# Design review: a minibinder against a PD(D/E)XK endonuclease domain

The target was a PD(D/E)XK endonuclease domain-containing protein from Eubacteriales.

Target sequence: MFPKDVIVLLNTHFQGKITELQVAESFLSKGYQVSQPLVADSRYDFIVDIKGHLYKIQVKTCHLGGDDEYIEFATSSSHTNTQRTINHSYSKEEIDYFATYYAGQCYVIPVEKCGSRNQRLRIKPTRNGQVKNIMFANDYKLEDIFTE

Starting binder: MKEYTYEVKSAEEFKEKGKSIIDELLKRGDLKSIEPSIDEDNVASLSIRDREGTRFVIRSKADSLIDQILFLRAVREILEER

A model of the two together, with the target as the first chain:
């Protein structure tokens, strides 16, 4: 919509903030309370209250991959000092769920179902009907995860 | 190099001021760049630069999660309604 020579600068920190806020809004829109840690160095981004149960949520941005057939998010964190980047995976003691947001939908994935470095969620059907060892995004929609 | 800062108190004011500056610069062919941000002190901002080097900064403190959501929505409306 803008002329081609206008530069819109969306850095990765702001993109991460967008995802965090989209996830928070998704929980709030379902009527679930969302709380943030007072200190910003927590291993989770939010606590959500769902029917009296508190869950620790870590938000991750995701990206399209495999010719737009899946979304993928990191399941570890990185810390950069002046010399190197260090990655730390998340444990069940630290968080209950990863959450991400793609194309208007919040996805919520139990930490124990995720790989240690990253996790893919398929957004298109397989061509041959294969379902074994494949995680489909549609199985992890926010509105479907917390039904009783 | 000139810089104008506009402190606003609501996401609606943020949106209206951002649209006003951007639309005027577009009308004159002067719009160079747009950069939204939220910093570690929860200050939401939109930095707009023209081709003469002037910078227009719209700022608001968004301490609550809900205020941050509202400002994000305002930024998206500014960027997507062209």
């Amino acid at each position: 919509m803008f002329p081609k020579d206008v530069i819109v600068l969306l850095n990765t920190h702001f993109q991460g903030k967008i995802t965090e806020l989209q996830v928070a809004e998704s929980f709030l829109s379902k009527g679930y309370q969302v709380s943030q840690p007072l200190v910003a160095d927590s291993r989770y981004d939010f606590i959500v209250d769902i029917k009296g149960h508190l869950y620790k949520i870590q938000v991750k941005t995701c990206h399209l991959g495999g010719d737009d057939e899946y979304i993928e998010f990191a399941t570890s964190s990185s810390h950069t000092n002046t010399q190197r980047t260090i990655n730390h995976s998340y444990s069940k003691e630290e968080i209950d769920y990863f959450a991400t947001y793609y194309a208007g939908q919040c996805y919520v994935i139990p930490v124990e179902k995720c790989g240690s470095r990253n996790q893919r969620l398929r957004i298109k059907p397989t061509r041959n009907g294969q379902v074994k060892n494949i995680m489909f995004a549609n199985d992890y929609k926010l509105e479907d995860i917390f039904t009783e | 190099m000139k810089e104008y800062t506009y402190e606003v108190k609501s996401a609606e004011e943020f949106k209206e001021k951002g649209k006003s500056i951007i639309d005027e610069l577009l009308k004159r062919g002067d719009l160079k760049s747009i950069e939204p941000s939220i910093d570690e002190d929860n200050v939401a901002s939109l930095s707009i630069r023209d081709r003469e080097g002037t910078r227009f900064v719209i700022r608001s403190k968004a301490d609550s999660l809900i205020d941050q959501i509202l400002f994000l929505r305002a930024v998206r409306e500014i960027l997507e309604e062209r």

All structures and binding outcomes here were predicted by computation, and none was measured in an assay.

## The binder's second helix

The first variant changed binder arginine 73 to histidine, in the second helix, where the arginine formed a salt bridge with target Glu25. Predicted binding improved over the starting design, and this variant became the current lead. His73 both hydrogen-bonded to Glu25 and rested against it, while binder Phe71 gained contact with target Phe14. The compact ring may have fitted beside the glutamate better than the long, flexible arginine.

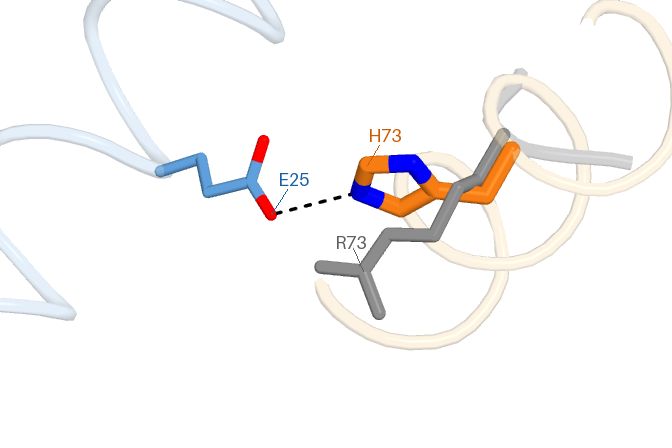
Arginine 73 to histidine, with the old side chain in gray, the new one in orange and target Glu25 in blue. The close-ups each come from a single predicted structure, whose polar contacts are dashed; the text goes by what most predictions agree on, which may be fewer bonds.

Further along that helix, arginine 76 to phenylalanine replaced a residue that only grazed target Gln22. The edit helped modelled binding and joined His73 in the current lead. Phe76 made only glancing contact with target Ile18 and Gln22, so the contacts did not explain the gain.

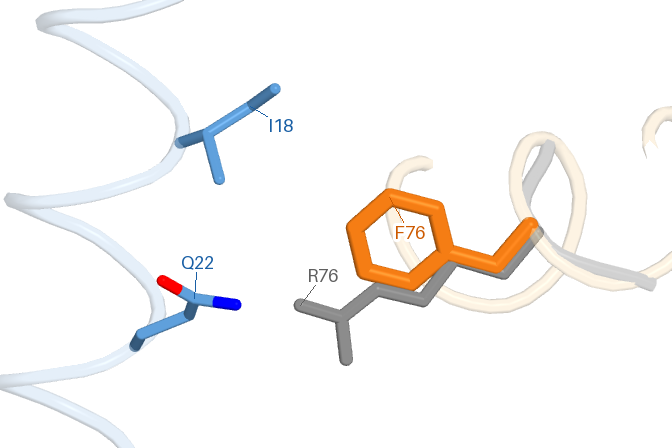
Arginine 76 to phenylalanine, with target Ile18 and Gln22.

## The paired strand and the helix face

Lysine 32 to aspartate altered the binder's second strand, where the lysine shared a backbone hydrogen bond with target Ile7. The variant was predicted to bind about as strongly as the current lead, which stayed unchanged. The backbone bond survived, as expected of an interaction that needs no side chain, although binder Arg51 lost its hydrogen bond to the backbone of target Asp5.

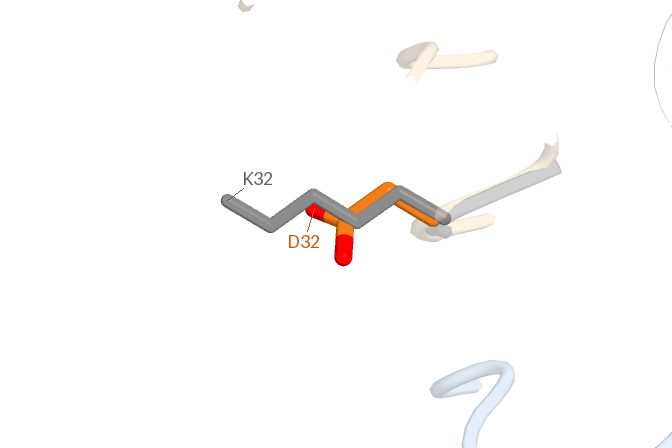
Lysine 32 to aspartate, with no target residue near enough to draw.

Leucine 65 to alanine shortened a second-helix side chain that lay against target Ala24, Val34 and Phe46. Computed affinity was far lower than that of the current lead, and the binder could not be placed on the target with confidence. This hydrophobic patch probably required leucine's particular size and shape.

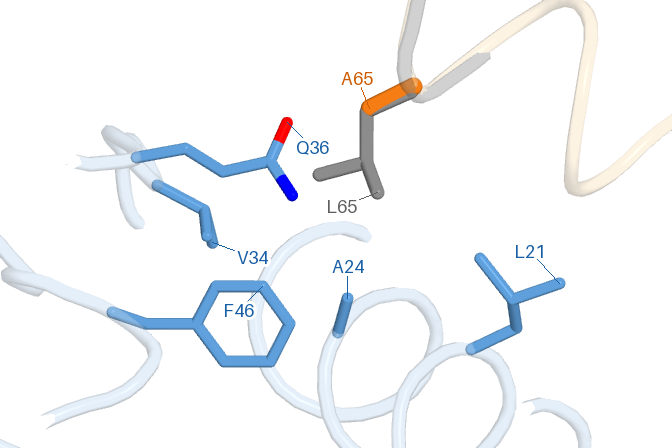
Leucine 65 to alanine, laid onto the earlier design's pose, with target Leu21, Ala24, Val34, Gln36 and Phe46.

One helical turn away, isoleucine 69 to tyrosine replaced a binder residue touching target Leu21 and Glu25. Relative to the current lead, the variant was expected to bind much worse. Tyr69 touched only Glu25, binder Leu65 lost target Ala24 and Val34, and binder His73 lost its hydrogen bond to Glu25. The larger ring may have unseated this stretch of helix.

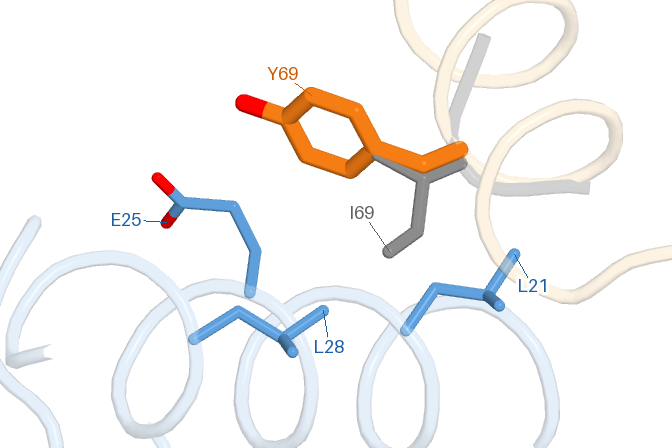
Isoleucine 69 to tyrosine, with target Leu21, Glu25 and Leu28.

Lysine 32 to glutamate returned to the strand position whose backbone paired with target Ile7. Predicted binding held steady, and the current lead kept its lysine. Glu32 made the same backbone bond, suggesting that charge mattered little here.

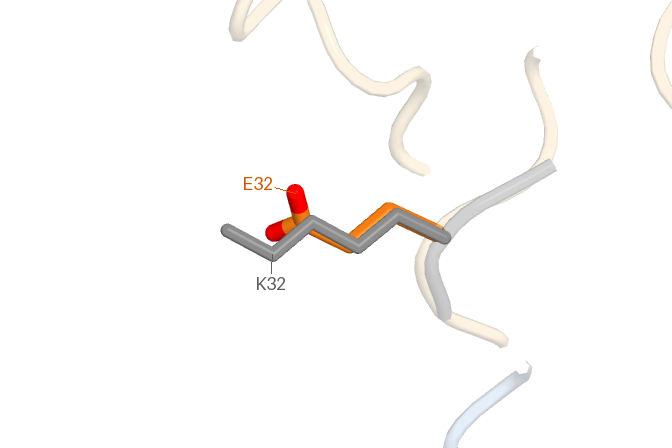
Lysine 32 to glutamate, with no target residue within drawing distance.

## The loop and strand along the target's N-terminus

Leucine 31 to arginine changed a binder loop residue that nestled against target Phe2 and Val6. The edit badly hurt modelled binding compared with the current lead. No reliable bound arrangement emerged, so the new contacts were unknown, but a long, charged side chain plausibly could not reproduce leucine's fit against these nonpolar residues.

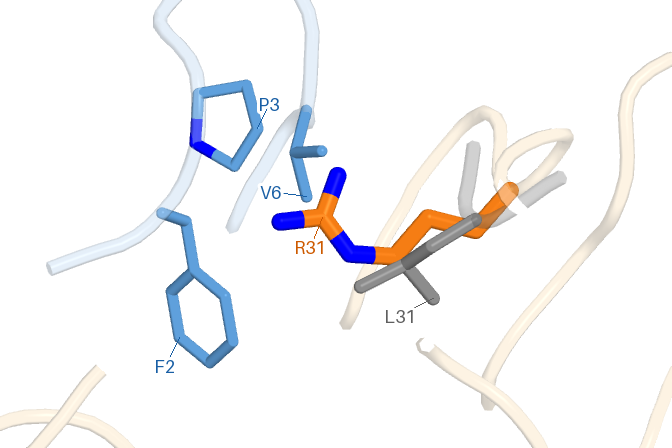
Leucine 31 to arginine, superimposed on the earlier design's pose, with target Phe2, Pro3 and Val6.

Leucine 31 to tryptophan put a large aromatic group at the same contact with target Phe2 and Val6. This variant was predicted to bind far less strongly than the current lead. Its placement was also uncertain, and the result suggested that hydrophobicity could not substitute for leucine's shape.

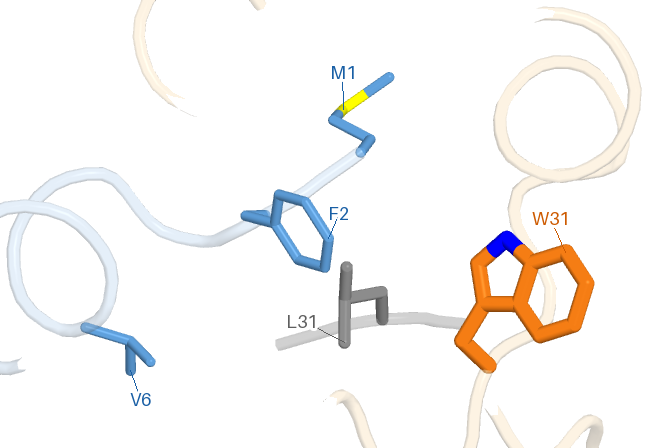
Leucine 31 to tryptophan, with target Met1, Phe2 and Val6.

In the binder's second strand, proline 36 to isoleucine replaced a ring that contacted target Leu10 and Phe14. Computed affinity was lower than that of the current lead. Ile36, which unlike proline has a backbone NH, formed backbone hydrogen bonds with target Leu9 and Asn11, and it kept Phe14 but lost Leu10. Binder Ser37 and Val75 picked up target Asn11 and Phe14, respectively, while binder Arg51 lost its bond to the target's Asp5 backbone. Proline's rigidity and packing may have been worth more than the added bonds.

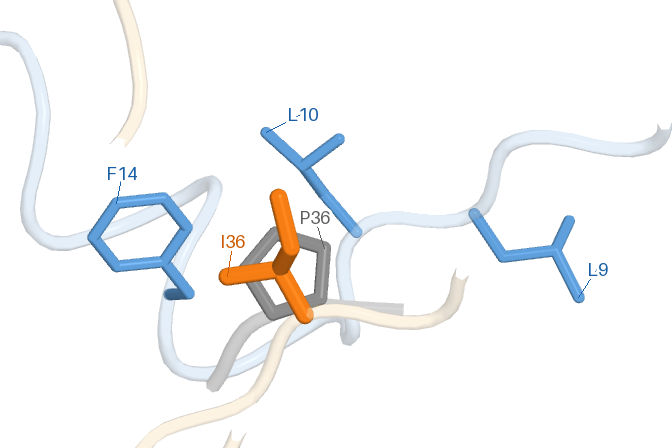
Proline 36 to isoleucine, with target Leu9, Leu10 and Phe14.

Isoleucine 34 to tryptophan changed a binder strand residue that touched target Phe2 and paired through its backbone with target Ile7 and Leu9. Against the current lead, it was expected to bind much worse. Trp34 retained those interactions and added target Val8, though binder Arg51 again lost its bond to the Asp5 backbone. That loss had been tolerated with aspartate at binder position 32, so the contacts left the large drop unexplained.

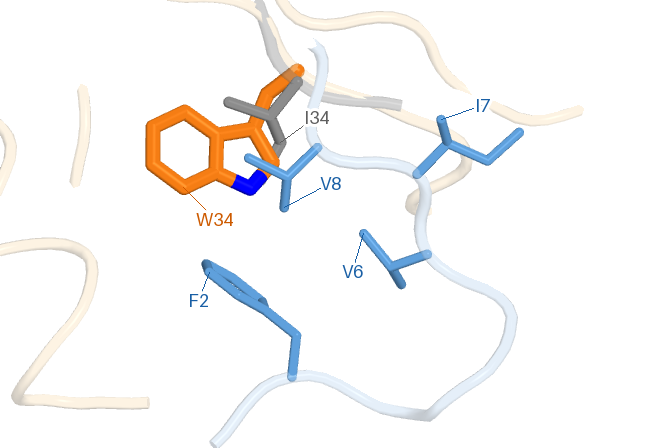
Isoleucine 34 to tryptophan, with target Phe2, Val6, Ile7 and Val8.

## Around target Leu21, Phe2 and Phe14

Leucine 65 to phenylalanine enlarged the binder helix residue seated on target Ala24, Val34 and Phe46. Predicted binding deteriorated sharply versus the current lead. Phe65 kept Ala24 and Phe46 and reached target Leu21 and Gln36, but lost Val34. Together with the alanine result, this pointed to a site that was selective for shape.

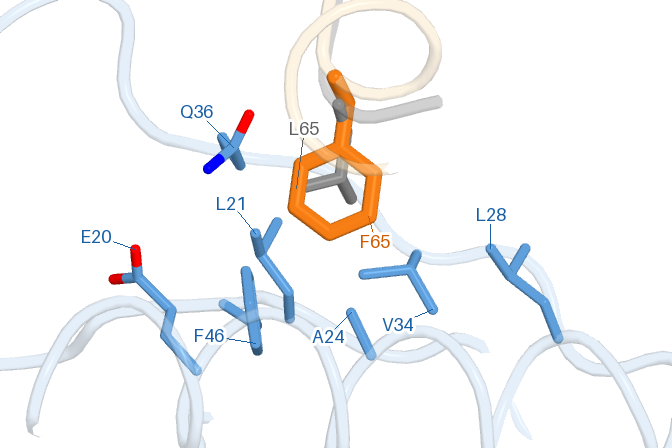
Leucine 65 to phenylalanine, with target residues including Leu21, Ala24, Val34, Gln36 and Phe46.

Leucine 31 to glutamine placed a polar side chain of similar size in the binder loop, where leucine met target Phe2 and Val6. It severely hurt modelled binding, and no trustworthy complex was obtained. Similar bulk was apparently insufficient without leucine's branched, nonpolar tip.

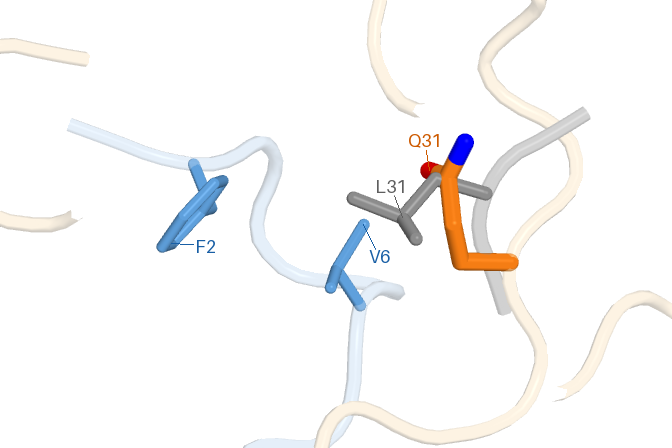
Leucine 31 to glutamine, overlaid on the earlier design's pose, with target Phe2 and Val6.

Glutamine 68 to methionine altered a second-helix residue that hydrogen-bonded to target Lys17 and leaned on target Leu21. The variant was predicted to bind much less strongly than the current lead. Met68 still touched Leu21, but the hydrogen bond disappeared and binder Leu65 lost target Phe46. Glutamine's amide probably gave the lysine a polar partner and helped position the helix.

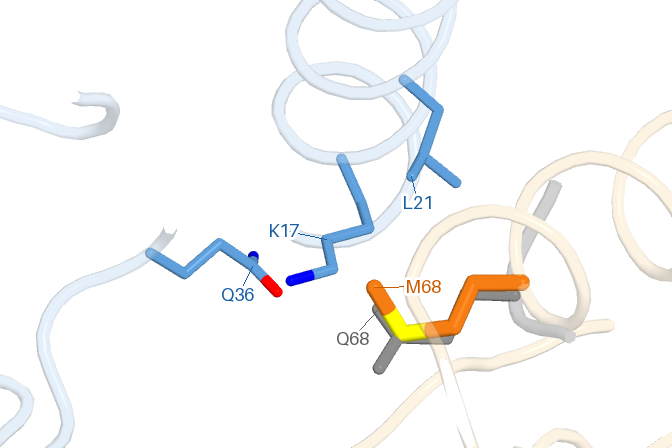
Glutamine 68 to methionine, with target Lys17, Leu21 and Gln36.

Lysine 32 to alanine trimmed the binder strand residue whose backbone bonded to target Ile7. Computed affinity was about the same as that of the current lead, and the edit was not adopted. The Ile7 bond persisted, while binder Arg51 lost its bond to the backbone of target Asp5. Position 32 seemed to contribute mainly through its backbone.

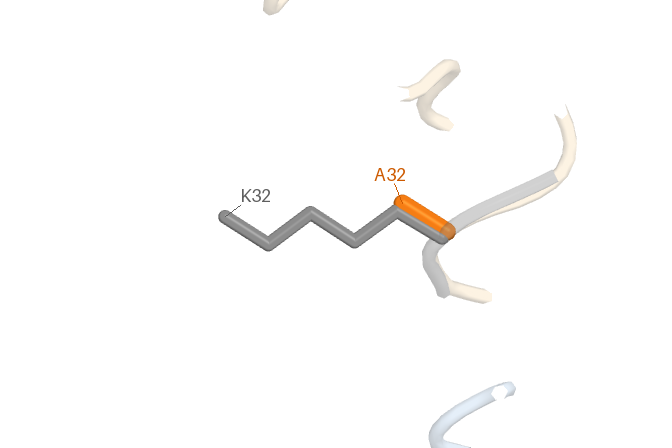
Lysine 32 to alanine, with no target residue close enough to show.

Leucine 31 to phenylalanine introduced a flat ring where the binder's leucine touched target Phe2 and Val6. Relative to the current lead, it was expected to bind far worse, and its position on the target remained unresolved. With charged, polar and aromatic replacements all disfavored, the loop likely depended on both leucine's shape and its nonpolar character.

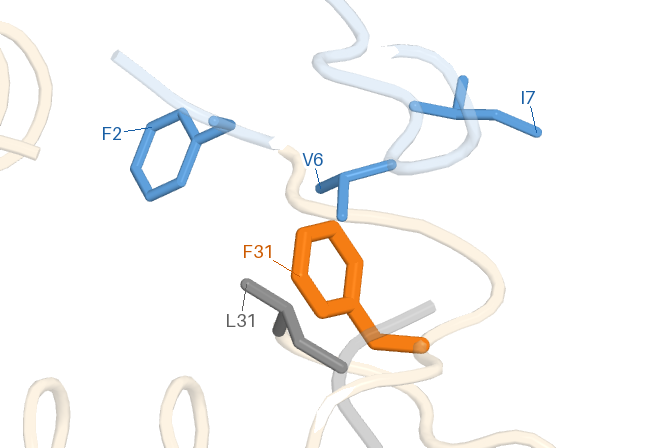
Leucine 31 to phenylalanine, placed on the earlier design's pose, with target Phe2, Val6 and Ile7.

Isoleucine 38 to aspartate changed a second-strand residue lying against target Phe14 and Lys17. Predicted binding deteriorated greatly versus the current lead, leaving no dependable structure to inspect. The cost of burying a carboxylate beside Phe14 may have outweighed any attraction to Lys17.

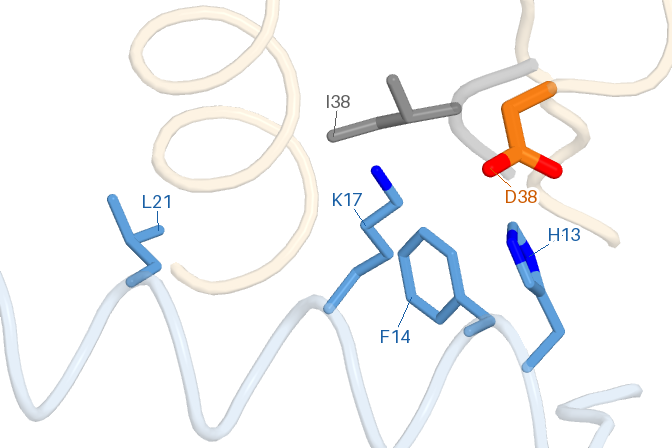
Isoleucine 38 to aspartate, with target His13, Phe14, Lys17 and Leu21.

## The interface as a whole

The best design carried two edits, arginine 73 to histidine and arginine 76 to phenylalanine. It was predicted to bind far better than the starting binder, and its interface was modelled with confidence.

Final binder: MKEYTYEVKSAEEFKEKGKSIIDELLKRGDLKSIEPSIDEDNVASLSIRDREGTRFVIRSKADSLIDQILFLHAVFEILEER

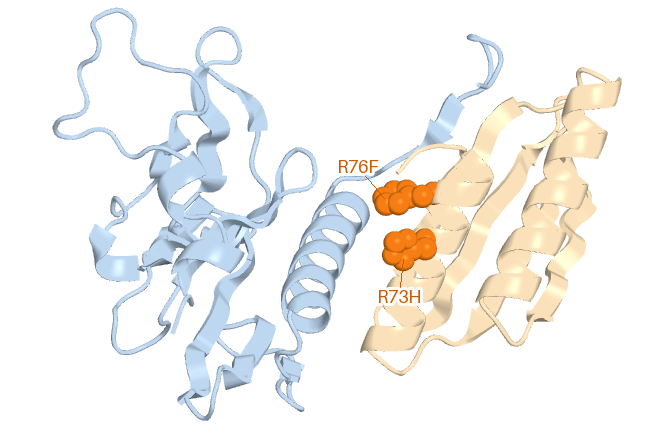
The final complex, with the target in pale blue, the binder in pale orange and the edited side chains, His73 and Phe76, as orange spheres.

The predictions favored a binder that paired a strand with target Ile7 and Leu9 and surrounded target Phe2 with aliphatic side chains. Binder Leu31 and Ile34 were strongly preferred there, alongside the untested Ile22, Leu26 and Leu79. Binder Pro36 and the nonpolar Ile38 covered target Phe14, while binder position 32 accepted basic, acidic and small residues.

On the binder's second helix, the predictions favored medium-sized aliphatic residues, with Leu65 on target Ala24, Val34 and Phe46, and Ile69 on target Leu21. They also favored hydrogen bonds from Gln68 to target Lys17 and from His73 to target Glu25, and phenylalanine over arginine at 76. They argued against aromatic bulk at binder positions 31, 34, 65 and 69, charged or polar replacements at 31, aspartate at 38, isoleucine at 36, shrinking Leu65, and removing the amide of Gln68.